# Editing a minibinder against TsaE

A phenylalanine on a loop of the target lay against the first helix of a 73-residue minibinder, its ring surrounded by four binder side chains. The target was the tRNA threonylcarbamoyladenosine biosynthesis protein TsaE from Lentisphaerota. All structures here were computed, so every effect on binding is a prediction rather than a measurement.

Target sequence: MTILQSNSDEATEQLGRSLASLLHDGMVVALQGDLGAGKTVLSRGIARGLGVDAAVTSPTFTVAQEYELAGQRYFYHLDMYRIDNEEAAVAFGIDEFLFAPRAITVVEWPECIRGLLPEGPALLNLELQHLTEESRLLLLPERIFHQLQSAGLPAGVVRRQSEGEK

Starting binder: MRFHLRKNDYGIGLARRPVGEYHFIRDDEELYEFLRQDFPAASEEDILRILEQVRSAGPEAEIDFSILERRRQ

Predicted structure:
Amino acid sequence: MTILQSNSDEATEQLGRSLASLLHDGMVVALQGDLGAGKTVLSRGIARGLGVDAAVTSPTFTVAQEYELAGQRYFYHLDMYRIDNEEAAVAFGIDEFLFAPRAITVVEWPECIRGLLPEGPALLNLELQHLTEESRLLLLPERIFHQLQSAGLPAGVVRRQSEGEK
Amino acid sequence: MRFHLRKNDYGIGLARRPVGEYHFIRDDEELYEFLRQDFPAASEEDILRILEQVRSAGPEAEIDFSILERRRQ
Repeated sequence: MTILQSNSDEATEQLGRSLASLLHDGMVVALQGDLGAGKTVLSRGIARGLGVDAAVTSPTFTVAQEYELAGQRYFYHLDMYRIDNEEAAVAFGIDEFLFAPRAITVVEWPECIRGLLPEGPALLNLELQHLTEESRLLLLPERIFHQLQSAGLPAGVVRRQSEGEK
Repeated sequence: MRFHLRKNDYGIGLARRPVGEYHFIRDDEELYEFLRQDFPAASEEDILRILEQVRSAGPEAEIDFSILERRRQ
């Protein structure tokens, strides 16, 4: 796992835009992190990188939102905070968003539906953590970091050493 | 405005057409909160009418929420 530090909401959103260029249809991005760790900011960045102009938010009671992309494709934004278990998720059709061949899906709070997520390269697991009031850590797979690094990291984003280097 | 309603042992699901918004509501108290949140101008009388429609609906139904968007003076 690679650790990136983002120094602002703008940097986190731009990181989401960079991540979007690495995604293809059928993929699910699972975002872990506590409240306020930047999951919705990153989700908004991903959505914008895919061409969504509408505001991406996580209102109370809303568990899924559908956004149309060019070419009769979709972006799905899921927030599973209110869902207690996989059986509840399936009872309301949440699995349909997780296996959508013409869509890219971002799931906030994926913990209660881990068993419903796709296996292998279709799944990208990310974690956001607080570092300071304004900065966040993004934990991501090393192969995804190398792809981002090849394209150039956004301003305000730096790689951080997991061994506590300065 | 029309919602596709799904009721089961886990709660109430509302899918808003054609916008593509999907809501999960645990019980009648949360449904009232959702309606107050999403339709802040709606009268209490109109809210209660929608609650009764949801209560009396079968496990899958279409419900028109347009009464919540009109204003009463």

That ring was target Phe61, met by binder Glu30, Glu33, Phe34 and Gln37. The binder's third strand paired with the backbone of target Val63 and Ala64, while binder Arg6, Asn8, Tyr10 and Phe24 gathered around target Phe92. Each mutant was made from the best binder so far, called the incumbent.

## Tyr22Phe/Gln37Lys

Adding Tyr22Phe/Gln37Lys was predicted to make little difference to binding. Without its hydroxyl, ring 22 kept its strand pairing but shifted from target Ala64 and Phe97 to the likewise nonpolar Val63, Phe92 and Ile94. Position 37 traded contact with target Phe61 for a hydrogen bond to target Thr60. The starting design remained the incumbent.

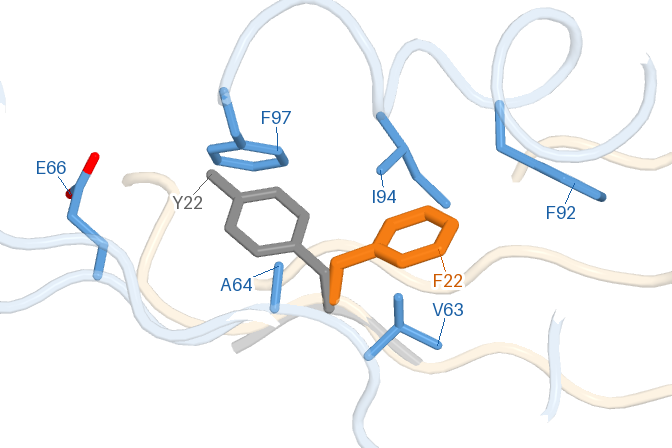
Tyr22Phe, with the old side chain gray, the new one orange, and target residues including Val63, Phe92 and Phe97 blue. Only one of the repeated predictions is pictured each time, with dashes for its possible hydrogen bonds; some don't hold up in repeat predictions, and the text doesn't count them.

## Arg6Val/Asn8Tyr

Predicted binding with Arg6Val/Asn8Tyr worsened sharply. Short Val6 lost arginine's hydrogen bond to the target Ala91 backbone and its contact with target Phe92. Tyr8 reached both residues, but binder Tyr10 lost its packing against target Glu87 and Phe92. Lost reach or crowding by the new ring could have been responsible, and both edits were dropped.

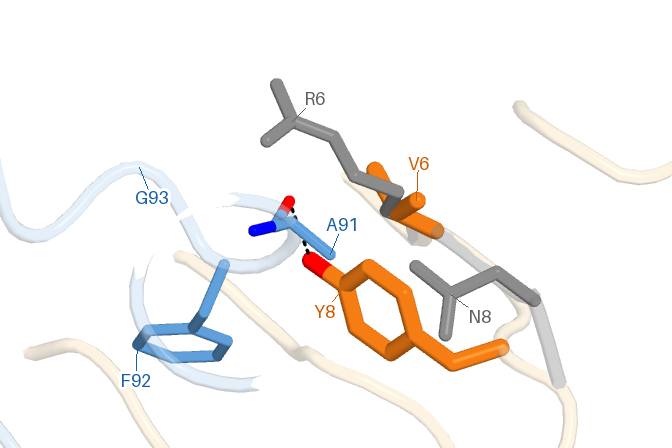
Arg6Val/Asn8Tyr beside target Ala91, Phe92 and Gly93.

## Tyr22Phe/Phe24Leu

Once Tyr22Phe/Phe24Leu was introduced, modelled binding was neither tighter nor weaker. Binder Phe22 shifted as before. Leu24 kept its backbone hydrogen bonds and touched target Arg82 and Phe92, though no longer Val63 or Ile83. A smaller hydrophobic residue apparently sufficed in this pairing, but the incumbent stood.

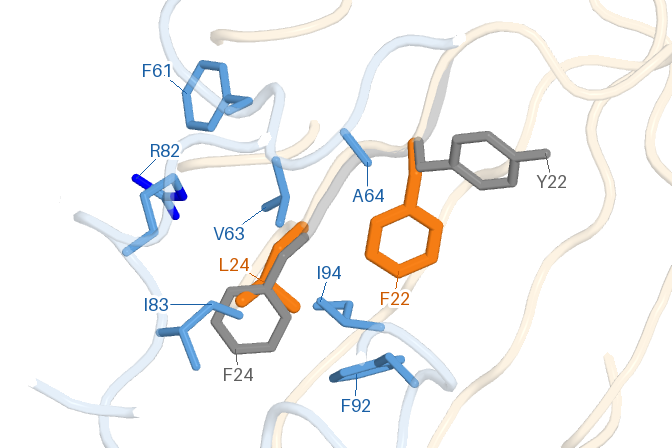
Tyr22Phe/Phe24Leu among target Phe61, Val63, Ile83 and Phe92.

## Tyr10Phe/Phe34Leu

The Tyr10Phe/Phe34Leu mutant was predicted to bind worse and was set aside. Phe10 retained all four of tyrosine's packing partners, and Leu34 still touched target Phe61. Binder His23 lost its packing against target Thr62, while binder Ile25 gained some against Phe61. These contacts did not clearly explain the decline.

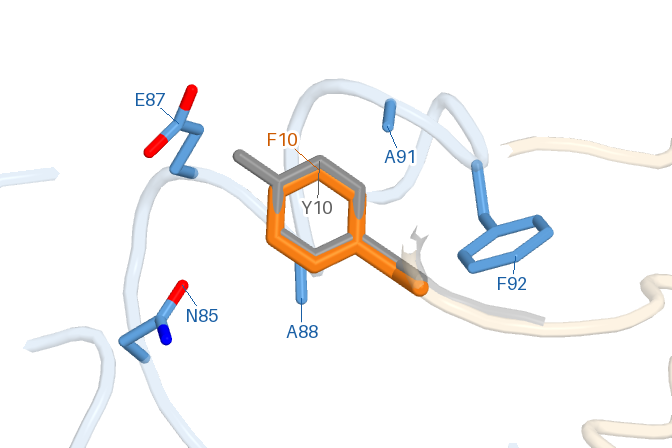
Tyr10Phe near target Glu87, Ala88, Ala91 and Phe92.

## Tyr10Ile/Phe24Tyr

The computed effect of Tyr10Ile/Phe24Tyr on affinity was detrimental. Ile10 reached only target Ala88, where tyrosine had also covered Glu87, Ala91 and Phe92. Binder Tyr24 lost Phe92 as well. Thinner coverage of this largely nonpolar patch was a plausible cause, and neither edit was kept.

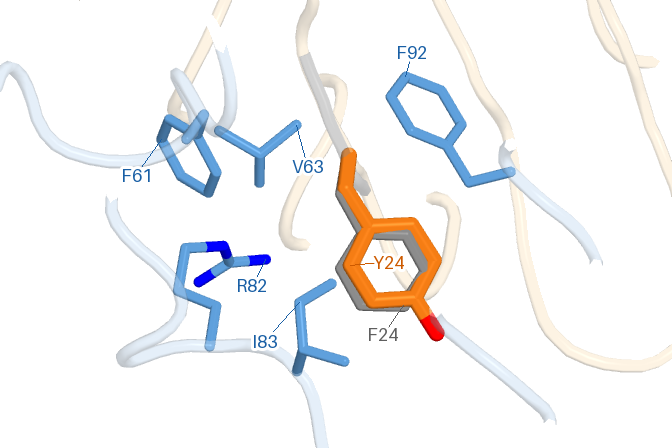
Phe24Tyr with target Val63, Arg82, Ile83 and Phe92.

## Glu21Gln/Ile25Met

Adding Glu21Gln/Ile25Met was expected to make binding tighter, and this mutant became the incumbent. Ile25 had only grazed target Phe61, whereas the longer, flexible methionine settled against it. Gln21 stayed at the fringe of target Ala64 and Gln65, and binder Tyr22 gained contact with target Glu66. Better burial of Phe61 or the removal of a negative charge near Glu66 may have helped.

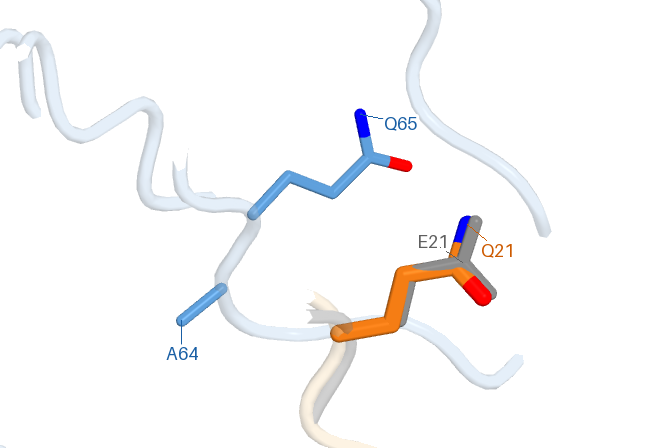
Glu21Gln beside target Ala64 and Gln65.

## Gln21Met/Glu30Leu

Modelled binding with Gln21Met/Glu30Leu worsened greatly, and the pair was discarded. Met21 remained peripheral. Leu30 still touched target Phe61 but could not replace glutamate's salt bridge to target Arg82, the likeliest source of the loss. Binder Phe24 also lost its backbone hydrogen bond to Arg82, and binder Tyr22 let go of target Glu66.

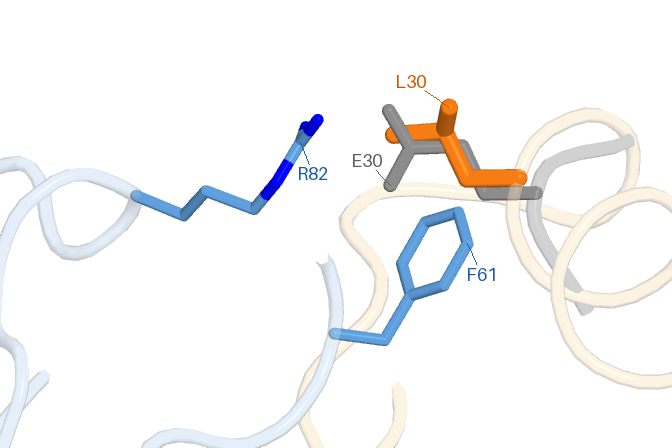
Glu30Leu with target Phe61 and Arg82.

## Arg6Leu/Val19His

With Arg6Leu/Val19His in place, predicted binding was about the same, so the incumbent stayed. Leu6 gave up the hydrogen bond to target Ala91 but, unlike valine earlier, still reached target Phe92. This suggested that packing mattered more than hydrogen bonding at position 6. Residue 19 only brushed target Glu66 in either form.

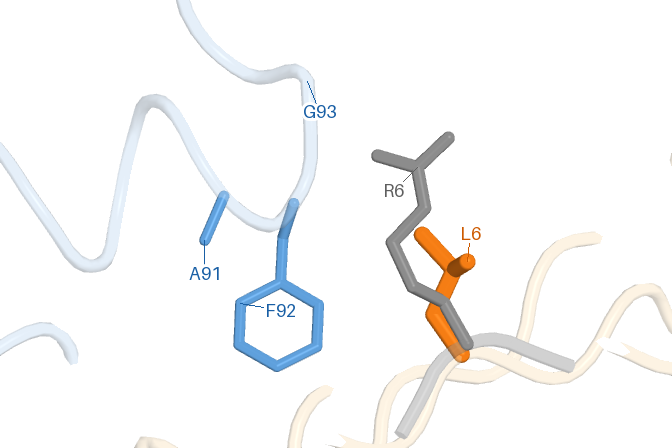
Arg6Leu near target Ala91, Phe92 and Gly93.

## Gln21Glu/His23Phe

The Gln21Glu/His23Phe mutant was predicted to bind about as well as the incumbent and was not adopted. Phe23 lost histidine's hydrogen bond to target Thr62 but lay against both Thr62 and Phe61, perhaps in compensation. The restored Glu21 made little contact. The result hinted that Met25 had supplied the earlier gain, although Phe23 could have masked a cost.

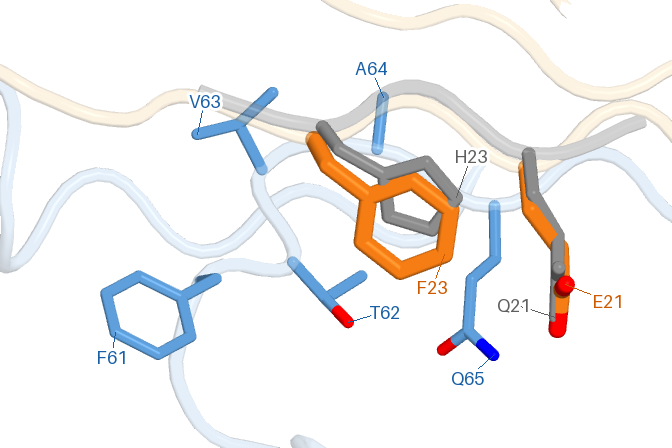
Gln21Glu/His23Phe along target Phe61 through Gln65.

## His23Tyr/Glu30Trp

The expected effect of His23Tyr/Glu30Trp on affinity was unfavorable. Both new rings touched target Phe61, and Trp30 also leaned on target Arg82. However, the hydrogen bond to target Thr62 and the salt bridge to Arg82 disappeared. Aromatic bulk seemingly did not repay these polar losses, and the edits were dropped.

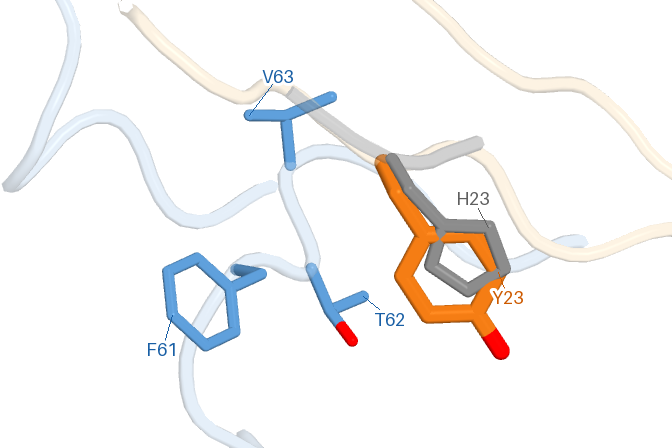
His23Tyr beside target Phe61, Thr62 and Val63.

## Arg26Asp/Gln37His

Adding Arg26Asp/Gln37His was predicted to weaken binding, leaving the incumbent in place. Binder Arg26 had hydrogen-bonded to the backbone of target Arg82 despite their like charges. Aspartate removed the repulsion but scarcely reached Arg82, so the lost bond may have outweighed the better charge match. His37 made no lasting contact, where glutamine had skimmed target Phe61.

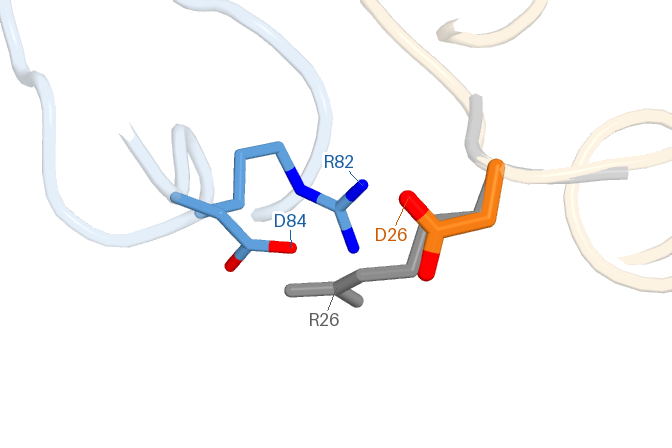
Arg26Asp near target Arg82 and Asp84.

## Arg26Met/Glu30Arg

Computed binding with Arg26Met/Glu30Arg worsened severely, and the mutant was rejected. The binder could not be placed reliably on the target, so its new contacts were unknown. On chemical grounds, Met26 could not donate arginine's hydrogen bond, and Arg30 put a positive charge where glutamate had paired with target Arg82.

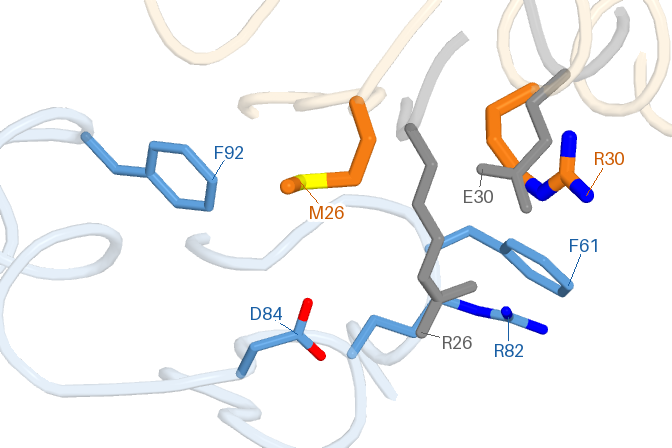
Arg26Met/Glu30Arg with target Phe61, Arg82, Asp84 and Phe92.

## Gly20Tyr/Glu30Met

Once Gly20Tyr/Glu30Met was introduced, the design became a much weaker binder in the prediction and was abandoned. Tyr20 kept glycine's backbone bond to target Glu66 and covered Glu66 and Phe97, while binder Tyr22 left those residues for target Phe92. Met30 touched target Phe61 but formed no salt bridge. Either the displacement or the missing charge could have done the damage.

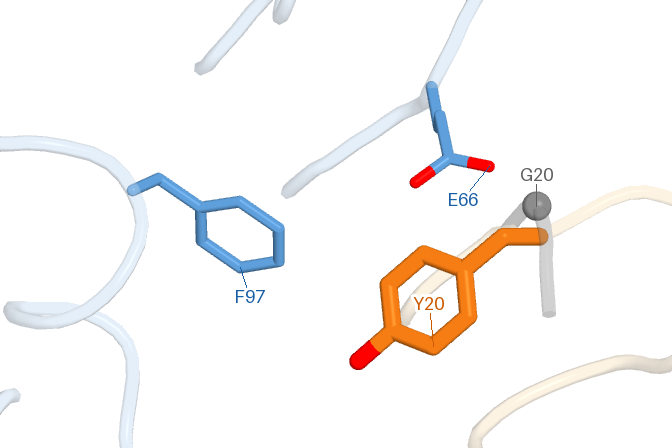
Gly20Tyr beside target Glu66 and Phe97.

## Ile12Val/Phe34Trp

The Ile12Val/Phe34Trp mutant was expected to bind less well and was not retained. Residue 12 stayed marginal to target Phe92, and Trp34 still met target Phe61. Elsewhere, binder Tyr22 lost its hold on target Glu66, and binder Phe24 its hydrogen bond to target Arg82. The larger ring may have nudged the interface out of position.

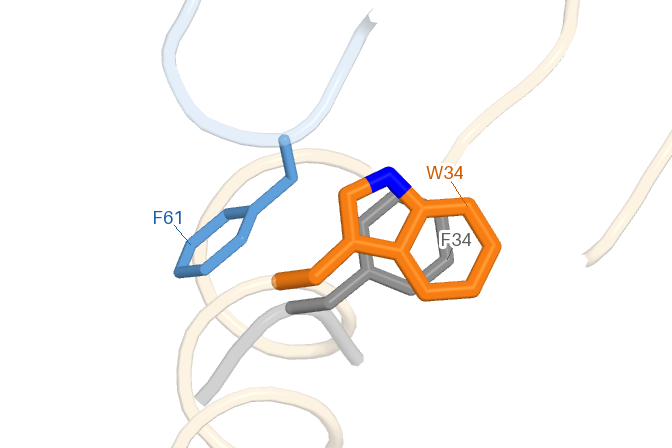
Phe34Trp with target Phe61.

## Arg26His/Gln37Glu

The predicted effect of Arg26His/Gln37Glu on affinity was beneficial, and both edits joined Gln21 and Met25 in a new incumbent. His26 preserved the hydrogen bond to the target Arg82 backbone, rested against that residue and also bonded to target Asp84. Being mostly neutral, histidine plausibly offered arginine's bonding without its repulsion. Glu37 made firmer contact with target Phe61 than glutamine had, so neither edit could claim sole credit.

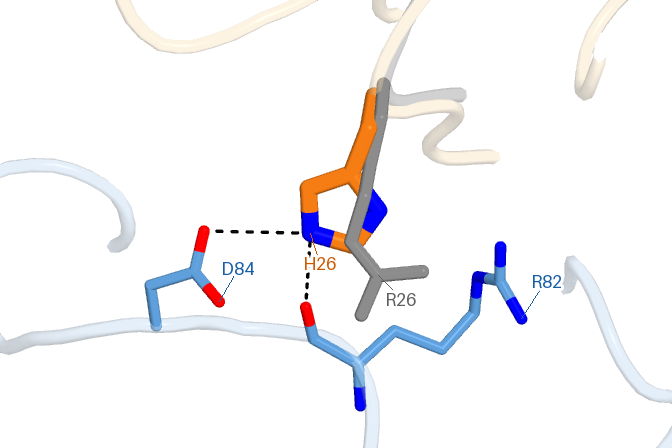
Arg26His near target Arg82 and Asp84.

## His23Phe/Arg71Pro

Adding His23Phe/Arg71Pro made modelled binding weaker, and the incumbent stood. Phe23 again traded the hydrogen bond to target Thr62 for contact with target Phe61, while binder Tyr22 and Phe24 lost bonds to target Glu66 and Arg82. Binder residue 71 had no persistent target contact before or after. Because Phe23 had been tolerated earlier, the cause remained uncertain.

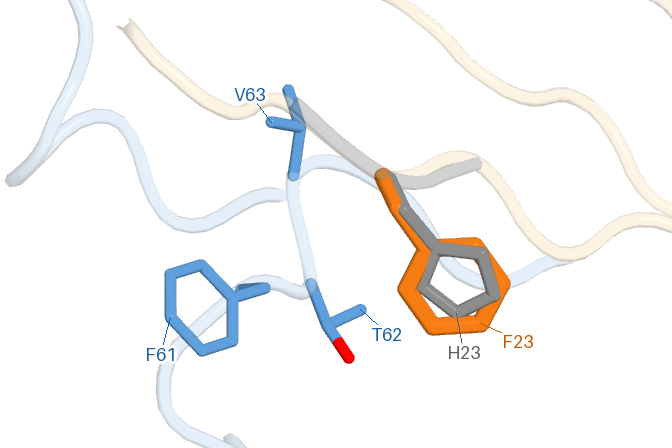
His23Phe beside target Phe61, Thr62 and Val63.

## Arg6Lys/Glu33Leu

Predicted binding with Arg6Lys/Glu33Leu held steady. Lysine, also long and positively charged, reproduced arginine's hydrogen bond to target Ala91 and its contact with target Phe92. Leu33 lay against target Phe61 as glutamate had, suggesting that this contact needed no charge. Neither edit was carried forward.

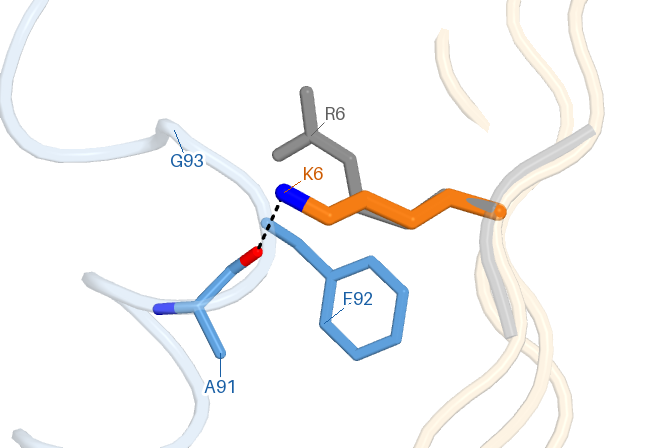
Arg6Lys with target Ala91, Phe92 and Gly93.

## Val19Ala/Glu33Leu

Once Val19Ala/Glu33Leu was introduced, computed binding was essentially unchanged, and the incumbent remained. Ala19 just grazed target Glu66, where valine had made no lasting contact. Leu33 again met target Phe61, although binder Glu37 slipped off that ring. Both edited positions appeared tolerant.

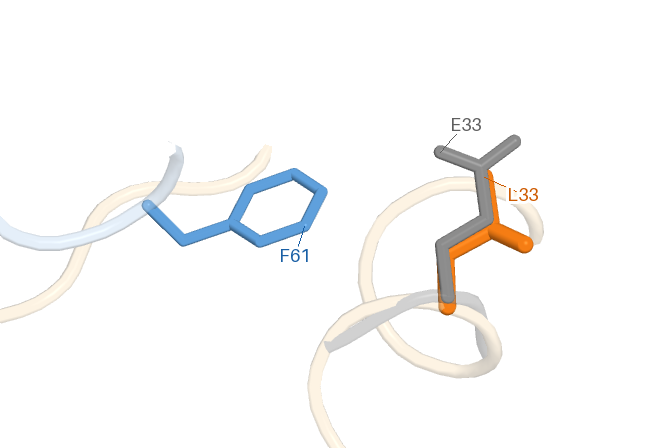
Glu33Leu beside target Phe61.

## The final design and what TsaE wants from a binder

The best design overall carried Glu21Gln/Ile25Met/Arg26His/Gln37Glu. It was predicted to bind better than the start, and its interface was modelled with confidence.

Final binder: MRFHLRKNDYGIGLARRPVGQYHFMHDDEELYEFLREDFPAASEEDILRILEQVRSAGPEAEIDFSILERRRQ

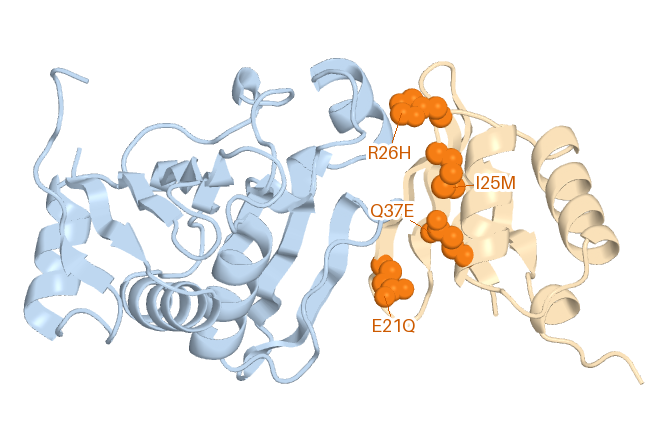
The final complex, with the target pale blue, the binder pale orange, and side chains that differ from the start as orange spheres.

Because edits came in pairs, preferences at single positions remained inferences. The predictions favored a binder whose residues 20, 22 and 24 paired with the target backbone between Phe61 and Glu66, with an aromatic ring at 22 and phenylalanine or leucine at 24. Around target Phe61, they favored binder Met25 and Phe34, while positions 33 and 37 accepted varied chemistry. Near target Ala91 and Phe92, they favored keeping binder Asn8 and Tyr10, with a side chain at 6 long enough to reach the ring.

At target Arg82, the predictions favored glutamate at binder position 30 and a largely neutral hydrogen-bond donor, histidine, at 26. They argued against pairs containing Val6, Tyr8 or Asp26, or replacing Tyr10 or Phe34. Above all, they argued against giving up the salt bridge: every mutant lacking Glu30 was predicted to bind worse, usually by a wide margin.